# Designing a minibinder against a PTS transporter subunit

The target is the PTS lactose/cellobiose transporter subunit IIA of Holdemania filiformis, or possibly one domain of it: MNEFESFIINVIAYSGESKKFSVQALAAAKRGEFAEAENWLKKSHDSLKTANTNSFELMQKEVGSESFKVSLLMVHALDHLSSAEEKMESTEELIELLKIIDQKWKGEKNNA

The starting binder has 64 residues: SALEERRNIAEVPVKYLEAFFEQQGGKDKEALDEEMAKIVDVAENSDDKEDVFKQFRKSLRKFQ

In silico complex, binder last:
């Protein structure tokens, strides 16, 4: 497997890892375990950061090449990255909403 | 060095976007210039290179 293919596989793998951690974060938040959810979100973000770094390093090497062309494999890998990022951001918004609902629920019980 | 890589943050994605646009047979050069400017603007106004990569991918999608 050449260096280009290895980088592409890594970008896709870290993107998938980010998605997995986002799923775990939402699951924890649904249980009311918001500290655990934040820990999963941190791991999701770290995986995404690694995917971004790998994609940039590959692009940097490619644009320094004389007859560089953008491959479909690279575009596909970047789509995986975007999907993982959108998932993470949506999960963050959902968790913040769940925190608000949880506080209102507990506030209503305490004031009743 | 890490400092030189930070200076290149927008330059690499911009070159990549331009190459992709040309490969796709793109004709709306005004749209390309606008998208390249967005990437540069994010790099100039954010310390987080992930914001630059996010804008780059948004721009790339417009020409798919």
């Amino acid at each position: 497997m050449n260096e280009f293919e290895s980088f592409i596989i890594n970008v896709i793998a870290y993107s998938g890892e980010s998605k997995k951690f986002s799923v775990q974060a939402l699951a924890a938040a649904k249980r009311g375990e918001f500290a655990e959810a934040e820990n999963w979100l941190k791991k999701s973000h770290d995986s995404l950061k690694t995917a971004n770094t790998n994609s940039f390093e590959l692009m940097q090497k490619e644009v320094g090449s004389e007859s560089f062309k953008v491959s479909l494999l690279m575009v596909h890998a970047l789509d995986h990255l975007s999907s993982a990022e959108e998932k993470m951001e949506s999960t963050e918004e959902l968790i913040e909403l769940l925190k608000i609902i949880d506080q209102k629920w507990k506030g209503e019980k305490n004031n009743a | 060095s890490a400092l030189e890589e930070r200076r290149n943050i927008a330059e690499v994605p911009v070159k990549y976007l331009e190459a992709f646009f040309e490969q796709q047979g793109g004709k709306d050069k005004e749209a390309l210039d606008e998208e390249m400017a967005k990437i540069v603007d994010v790099a100039e106004n954010s310390d987080d290179k992930e914001d630059v990569f996010k804008q780059f991918r948004k721009s790339l999608r417009k020409f798919q």

The target site is mostly helical. It offers nonpolar side chains such as F56, M59, V63 and L78, a loop containing F68, K69 and V70, and an acidic stretch with E85, E86 and E89. The binder faces it with helices 1 and 3. Every structure and binding verdict here comes from calculation, not experiment.

## Y to H at position 16

What happens when Y16, in binder helix 1, becomes histidine?

Result: Predicted binding is much weaker. Y16 lies against target M59, E62, F68, V70 and M74 and hydrogen-bonds to E62. With histidine the binder sits differently: H16 touches target M59, L78 and L81 and hydrogen-bonds to S82 and the L78 backbone. The smaller ring probably cannot hold the original arrangement.

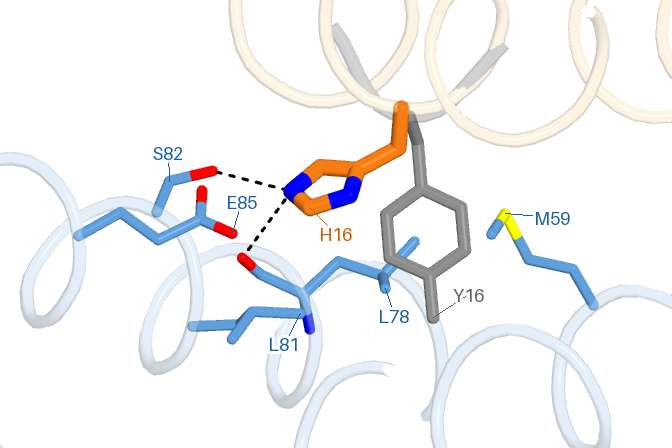
Y to H at position 16 near target M59, L78 and S82, with the old binder laid onto the new pose (old side chain gray, new orange, target blue). In every panel, a dashed line is a polar contact in that particular model; some don't hold up in repeat predictions, and the text doesn't count them.

## A to V at position 19, R to F at position 57

How does the binder fare with valine in helix 1 and phenylalanine in helix 3?

Result: The calculation strongly disfavors the pair. V19 adds target V70 to the F68 contact alanine makes. F57 touches target L81 and S82 but gives up arginine's hydrogen bonds to N52 and S82 and its salt bridge to E85. Either replacement could be responsible.

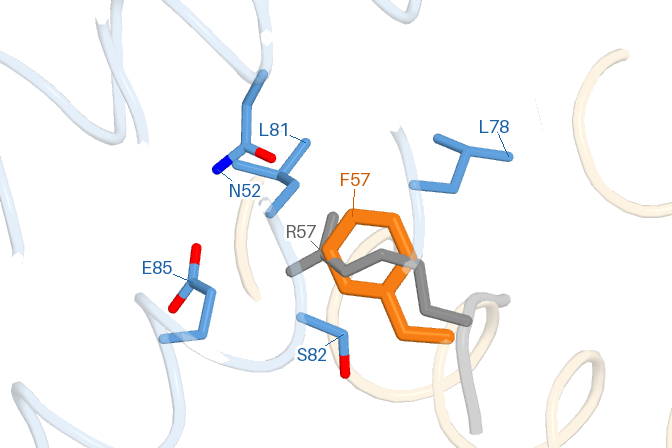
R to F at position 57, with target N52, L81, S82 and E85.

## Q to I at position 23

What does isoleucine do where helix 1 meets the target loop?

Result: Predicted binding is far weaker. Binder Q23 touches target K69 and V70 and hydrogen-bonds to the V70 backbone. Isoleucine keeps only nonpolar contact with V70, suggesting that this loop needs a polar partner.

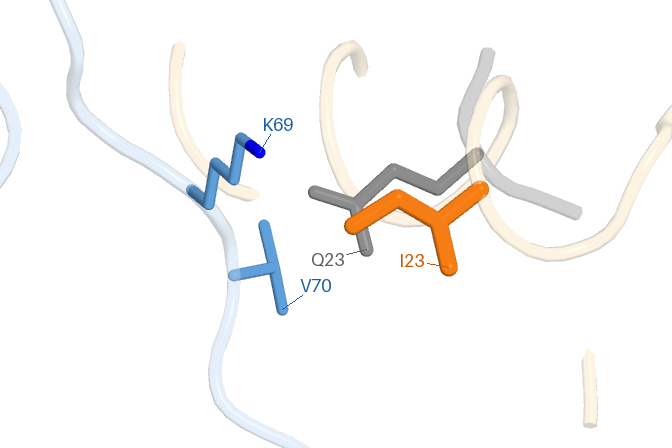
Q to I at position 23, beside target K69 and V70.

## R to L at position 57

Can leucine stand in for binder R57?

Result: Predicted binding is about the same, and the starting design is kept. L57 rests on target L78, L81 and S82 without arginine's polar bonds, while binder P13 and F53 gain contacts. Nonpolar packing appears to compensate.

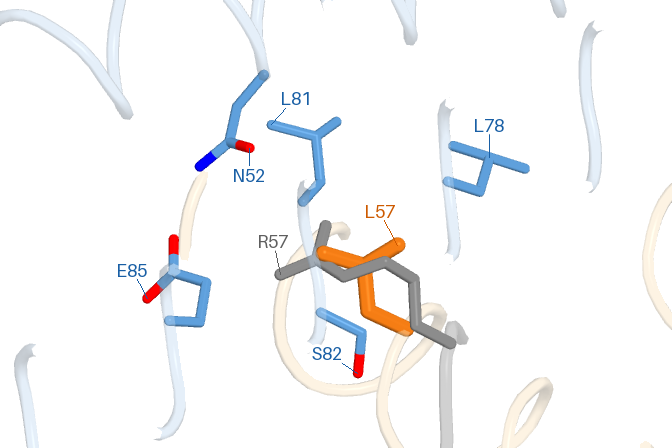
R to L at position 57, with target L78, L81 and S82.

## R to A at position 57

And what about alanine in the same place?

Result: This design is heavily disfavored by the calculation, which finds no reliable placement for it. Since leucine manages without the salt bridge, the likelier problem is too little side chain to cover the surface around target L81.

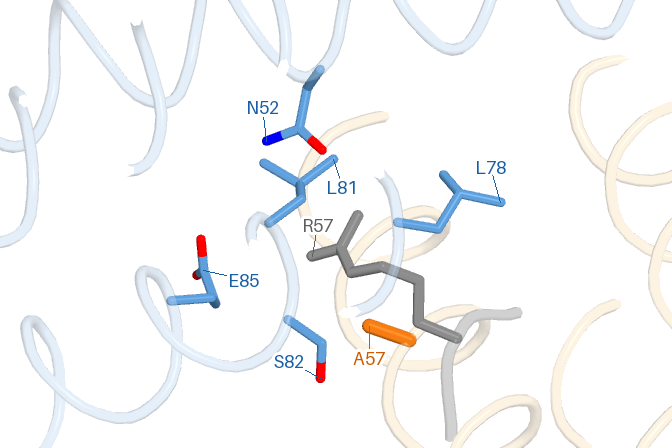
R to A at position 57, with target N52, L78, L81 and E85.

## Y to L at position 16, E to A at position 50

What follows from a smaller side chain in each of helices 1 and 3?

Result: Predicted binding is weaker. L16 touches target M59, V63 and V70 but loses F68, M74 and the hydrogen bond to E62. A50 leaves target K49 and only grazes N52 and F56. Both losses may contribute.

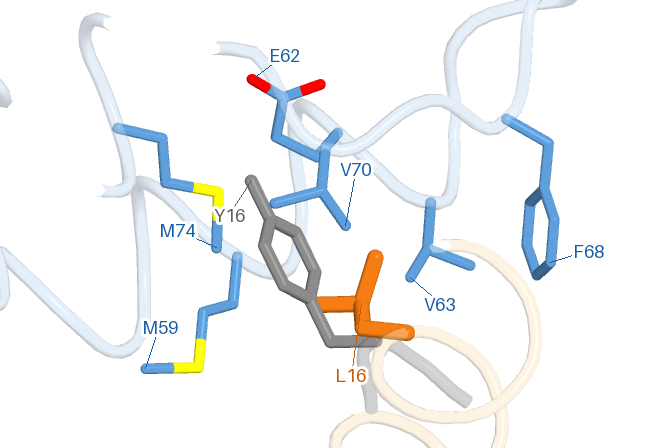
Y to L at position 16, among target M59, E62, F68 and V70.

## N to R at position 8, Q to E at position 23

How do two new charges on helix 1 fare?

Result: The pair is disfavored by the calculation. Binder N8 only brushes target F56, and R8 has no lasting contact. E23 keeps glutamine's contacts, including the hydrogen bond to the target V70 backbone. The contacts do not explain the decline.

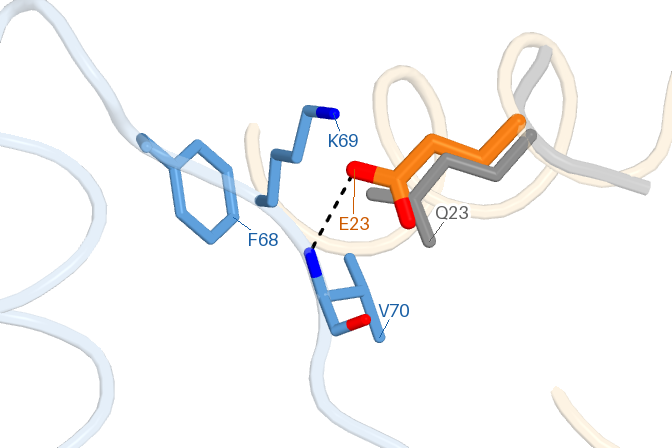
Q to E at position 23, beside target K69 and V70.

## E to D at position 5

Does shortening this acidic side chain in helix 1 matter?

Result: The calculation is essentially indifferent. Neither residue holds a contact with the target, and the replacement is not kept.

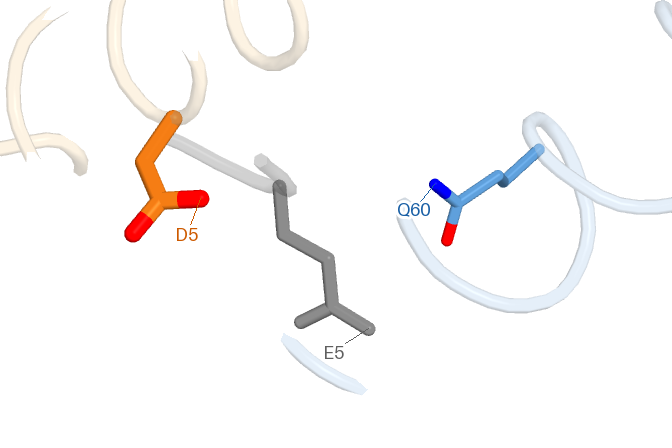
E to D at position 5, shown with target Q60.

## V to A at position 12

What if binder V12, in helix 1, shrinks to alanine?

Result: Predicted binding is weaker. Valine sits among target F56, M59, Q60 and V63, while alanine reaches only M59 and Q60. Losing two methyl groups probably leaves this largely nonpolar patch underfilled.

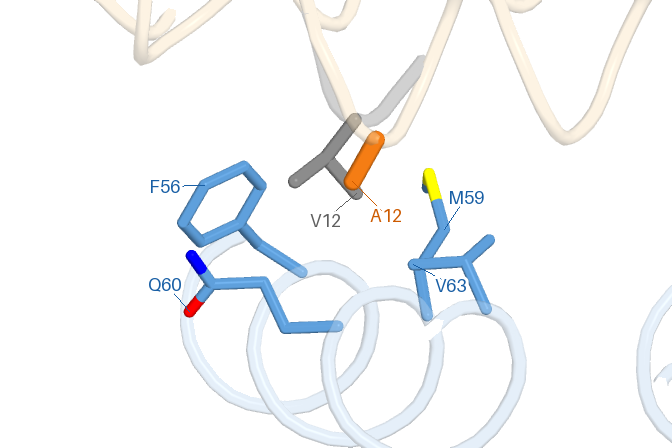
V to A at position 12, among target F56, M59, Q60 and V63.

## R to H at position 57, Q to F at position 64

What do rings in helix 3 and at the binder's last residue do?

Result: Predicted binding hardly changes, so neither is kept. H57 retains the hydrogen bond to target N52 and touches L81 and S82, but loses the E85 salt bridge. F64 rests on target D79, which glutamine only skims, and binder R61 gains a salt bridge to D79. Gains and losses may cancel.

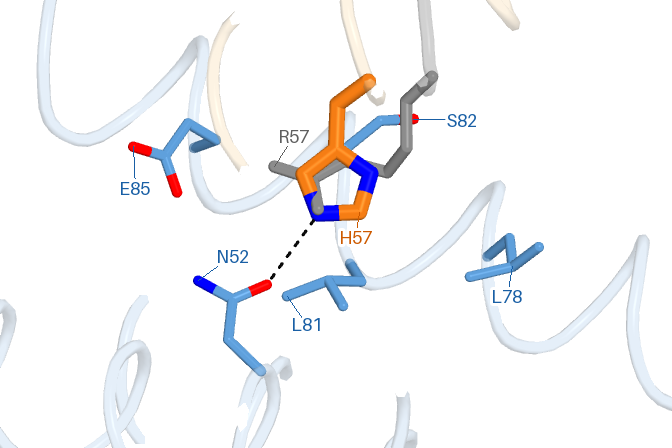
R to H at position 57, with target N52, L81 and S82.

## A to N at position 19

How does a polar side chain fare at binder position 19?

Result: It is neither favored nor disfavored by the calculation. Asparagine touches target F68 just as alanine does, with no new partner. A19 stays.

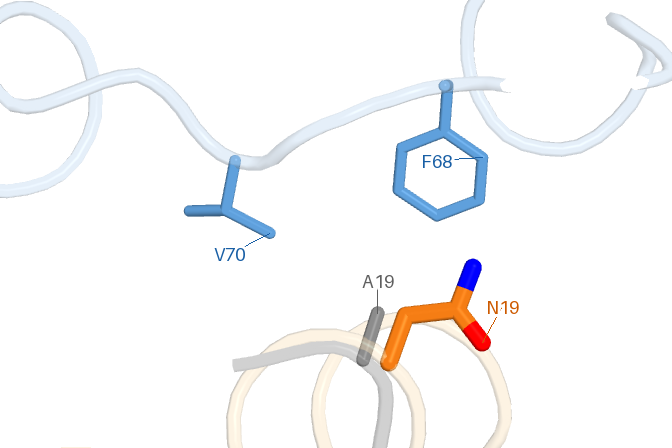
A to N at position 19, near target F68 and V70.

## Y to F at position 16, A to D at position 19

What happens when helix 1 loses a hydroxyl and gains an acid?

Result: Predicted binding is much weaker, and the modelled complex is too uncertain to give contacts. Phenylalanine cannot supply tyrosine's hydrogen bond to target E62, and aspartate would put a charge beside target F68. Either could be costly.

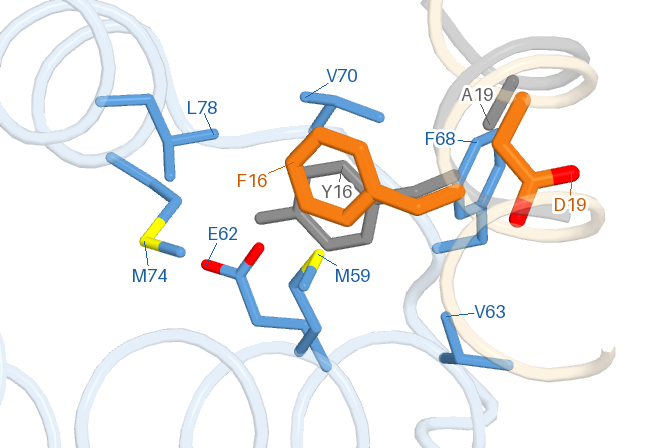
Y to F at position 16 and A to D at position 19, with target E62, F68 and V70.

## E to A at position 5, V to F at position 12

How does the binder respond to alanine and phenylalanine early in helix 1?

Result: The calculation disfavors this design by a wide margin. Position 5 still has no stable target contact. F12 keeps target Q60 and V63 but loses F56 and M59. The ring may be too bulky for valine's niche, though it is not tested alone.

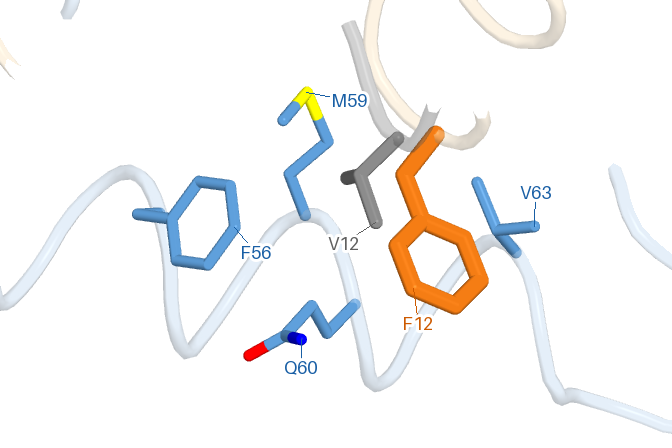
V to F at position 12, with target F56, M59, Q60 and V63.

## K to I at position 15, Y to Q at position 16

What comes of replacing these two neighbors in helix 1?

Result: Predicted binding is far weaker, with no dependable binding arrangement. Originally binder K15 leans on target V63, and Y16 spans five target residues. Glutamine can hydrogen-bond but lacks tyrosine's broad ring, a plausible cause that cannot be separated from the isoleucine's effect.

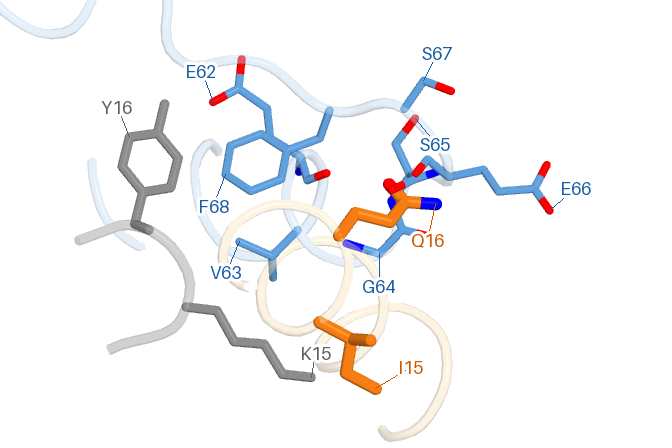
K to I at position 15 and Y to Q at position 16, laid onto the earlier pose, near target E62, V63 and F68.

## V to I at position 12, Y to L at position 16

How do two branched nonpolar replacements work together in helix 1?

Result: They are strongly disfavored by the calculation. I12 retains only target V63 of valine's four partners. L16 again lacks target F68, M74 and the hydrogen bond to E62. Both positions seem sensitive to shape, so nonpolar character alone may not suffice.

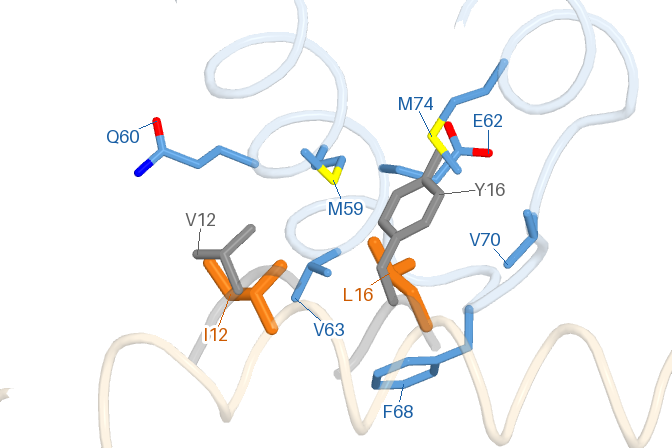
V to I at position 12 and Y to L at position 16, with target M59, E62, V63 and V70.

## P to L at position 13, R to K at position 61

What do leucine in helix 1 and lysine in helix 3 do?

Result: Predicted binding is stronger, and this becomes the best design so far, with both replacements carried forward. Binder P13 only grazes target F56, whereas L13 settles against M59. K61 preserves arginine's salt bridge to target E86. Leucine adds packing and suits a helix better than proline, a plausible explanation, but neither replacement is tested alone.

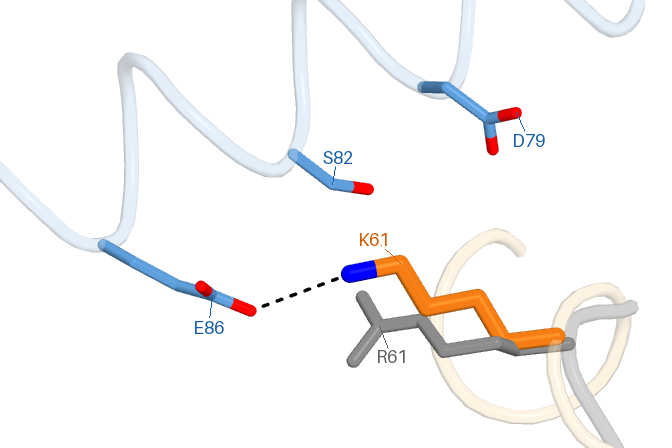
R to K at position 61, with target D79, S82 and E86.

## F to L at position 20, R to Y at position 57

What if helix 1 gives up a ring and helix 3 gains one?

Result: Predicted binding is about level with the best design so far, and neither replacement is kept. L20 holds target V70 but loses V75. Y57 hydrogen-bonds to target N52 and lies against L81, S82 and E85, apparently covering much of arginine's ground without its charge.

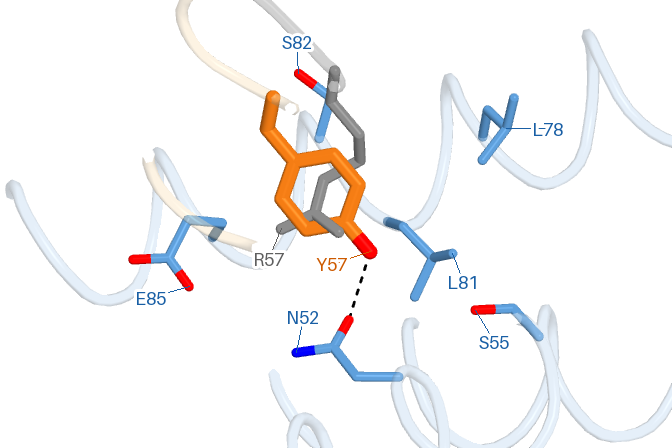
R to Y at position 57, with target N52, L81, S82 and E85.

## L to F at position 60

What does phenylalanine do at this site in binder helix 3?

Result: It is favored by the calculation over the best design so far and is kept. Binder L60 scarcely reaches target L78, while F60 presses against both V75 and L78. Covering this nonpolar surface seems to outweigh the loss of binder R57's hydrogen bond to target S82.

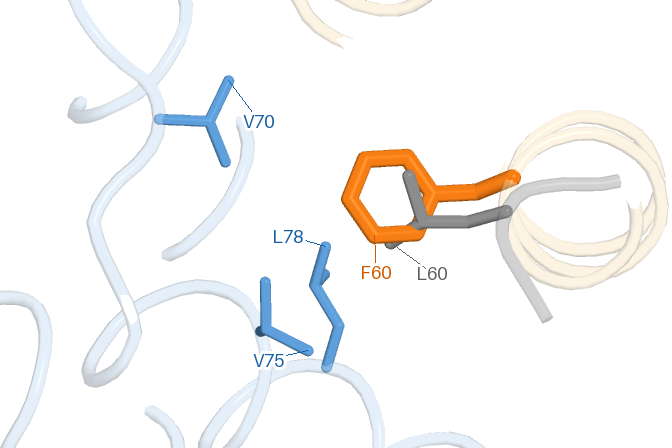
L to F at position 60, near target V70, V75 and L78.

## The final design

The best design overall carries P to L at position 13, L to F at position 60 and R to K at position 61. Its predicted binding is much stronger than the starting binder's, and its interface is modelled with confidence.

Its sequence is: SALEERRNIAEVLVKYLEAFFEQQGGKDKEALDEEMAKIVDVAENSDDKEDVFKQFRKSFKKFQ

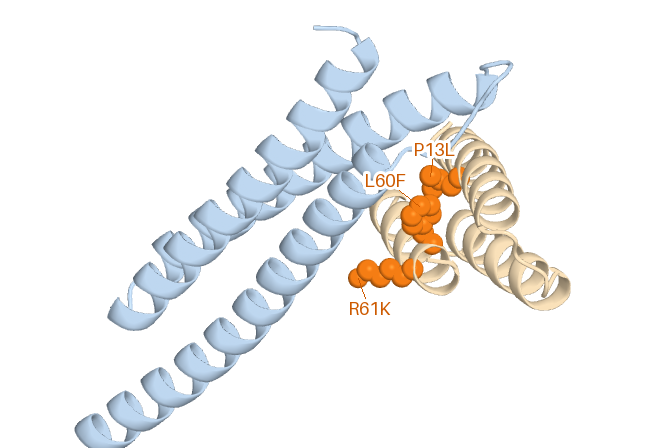
The final complex, with the target pale blue, the binder pale orange and the replaced side chains as orange spheres.

## What does this target want from a binder?

In binder helix 1, the predictions favor valine at 12, fitted against target F56 and M59; tyrosine at 16, combining broad packing with a hydrogen bond to target E62; and glutamine at 23, bonding to the target V70 backbone. Leucine at 13, against target M59, is favored together with lysine at 61, which pairs with target E86.

In helix 3, they favor phenylalanine at 60 over target V75 and L78, and a side chain at 57 large enough to reach target L81. Arginine works there in the models, as does leucine, and histidine and tyrosine appear in paired replacements that cost little. Binder F53, K54 and F56 also contribute contacts but are never varied.

The predictions argue against alanine at 12 or 57, histidine at 16 and isoleucine at 23. Larger residues at 12, other replacements at 16, and phenylalanine at 57 combined with valine at 19 also fare poorly, though that evidence comes from paired replacements.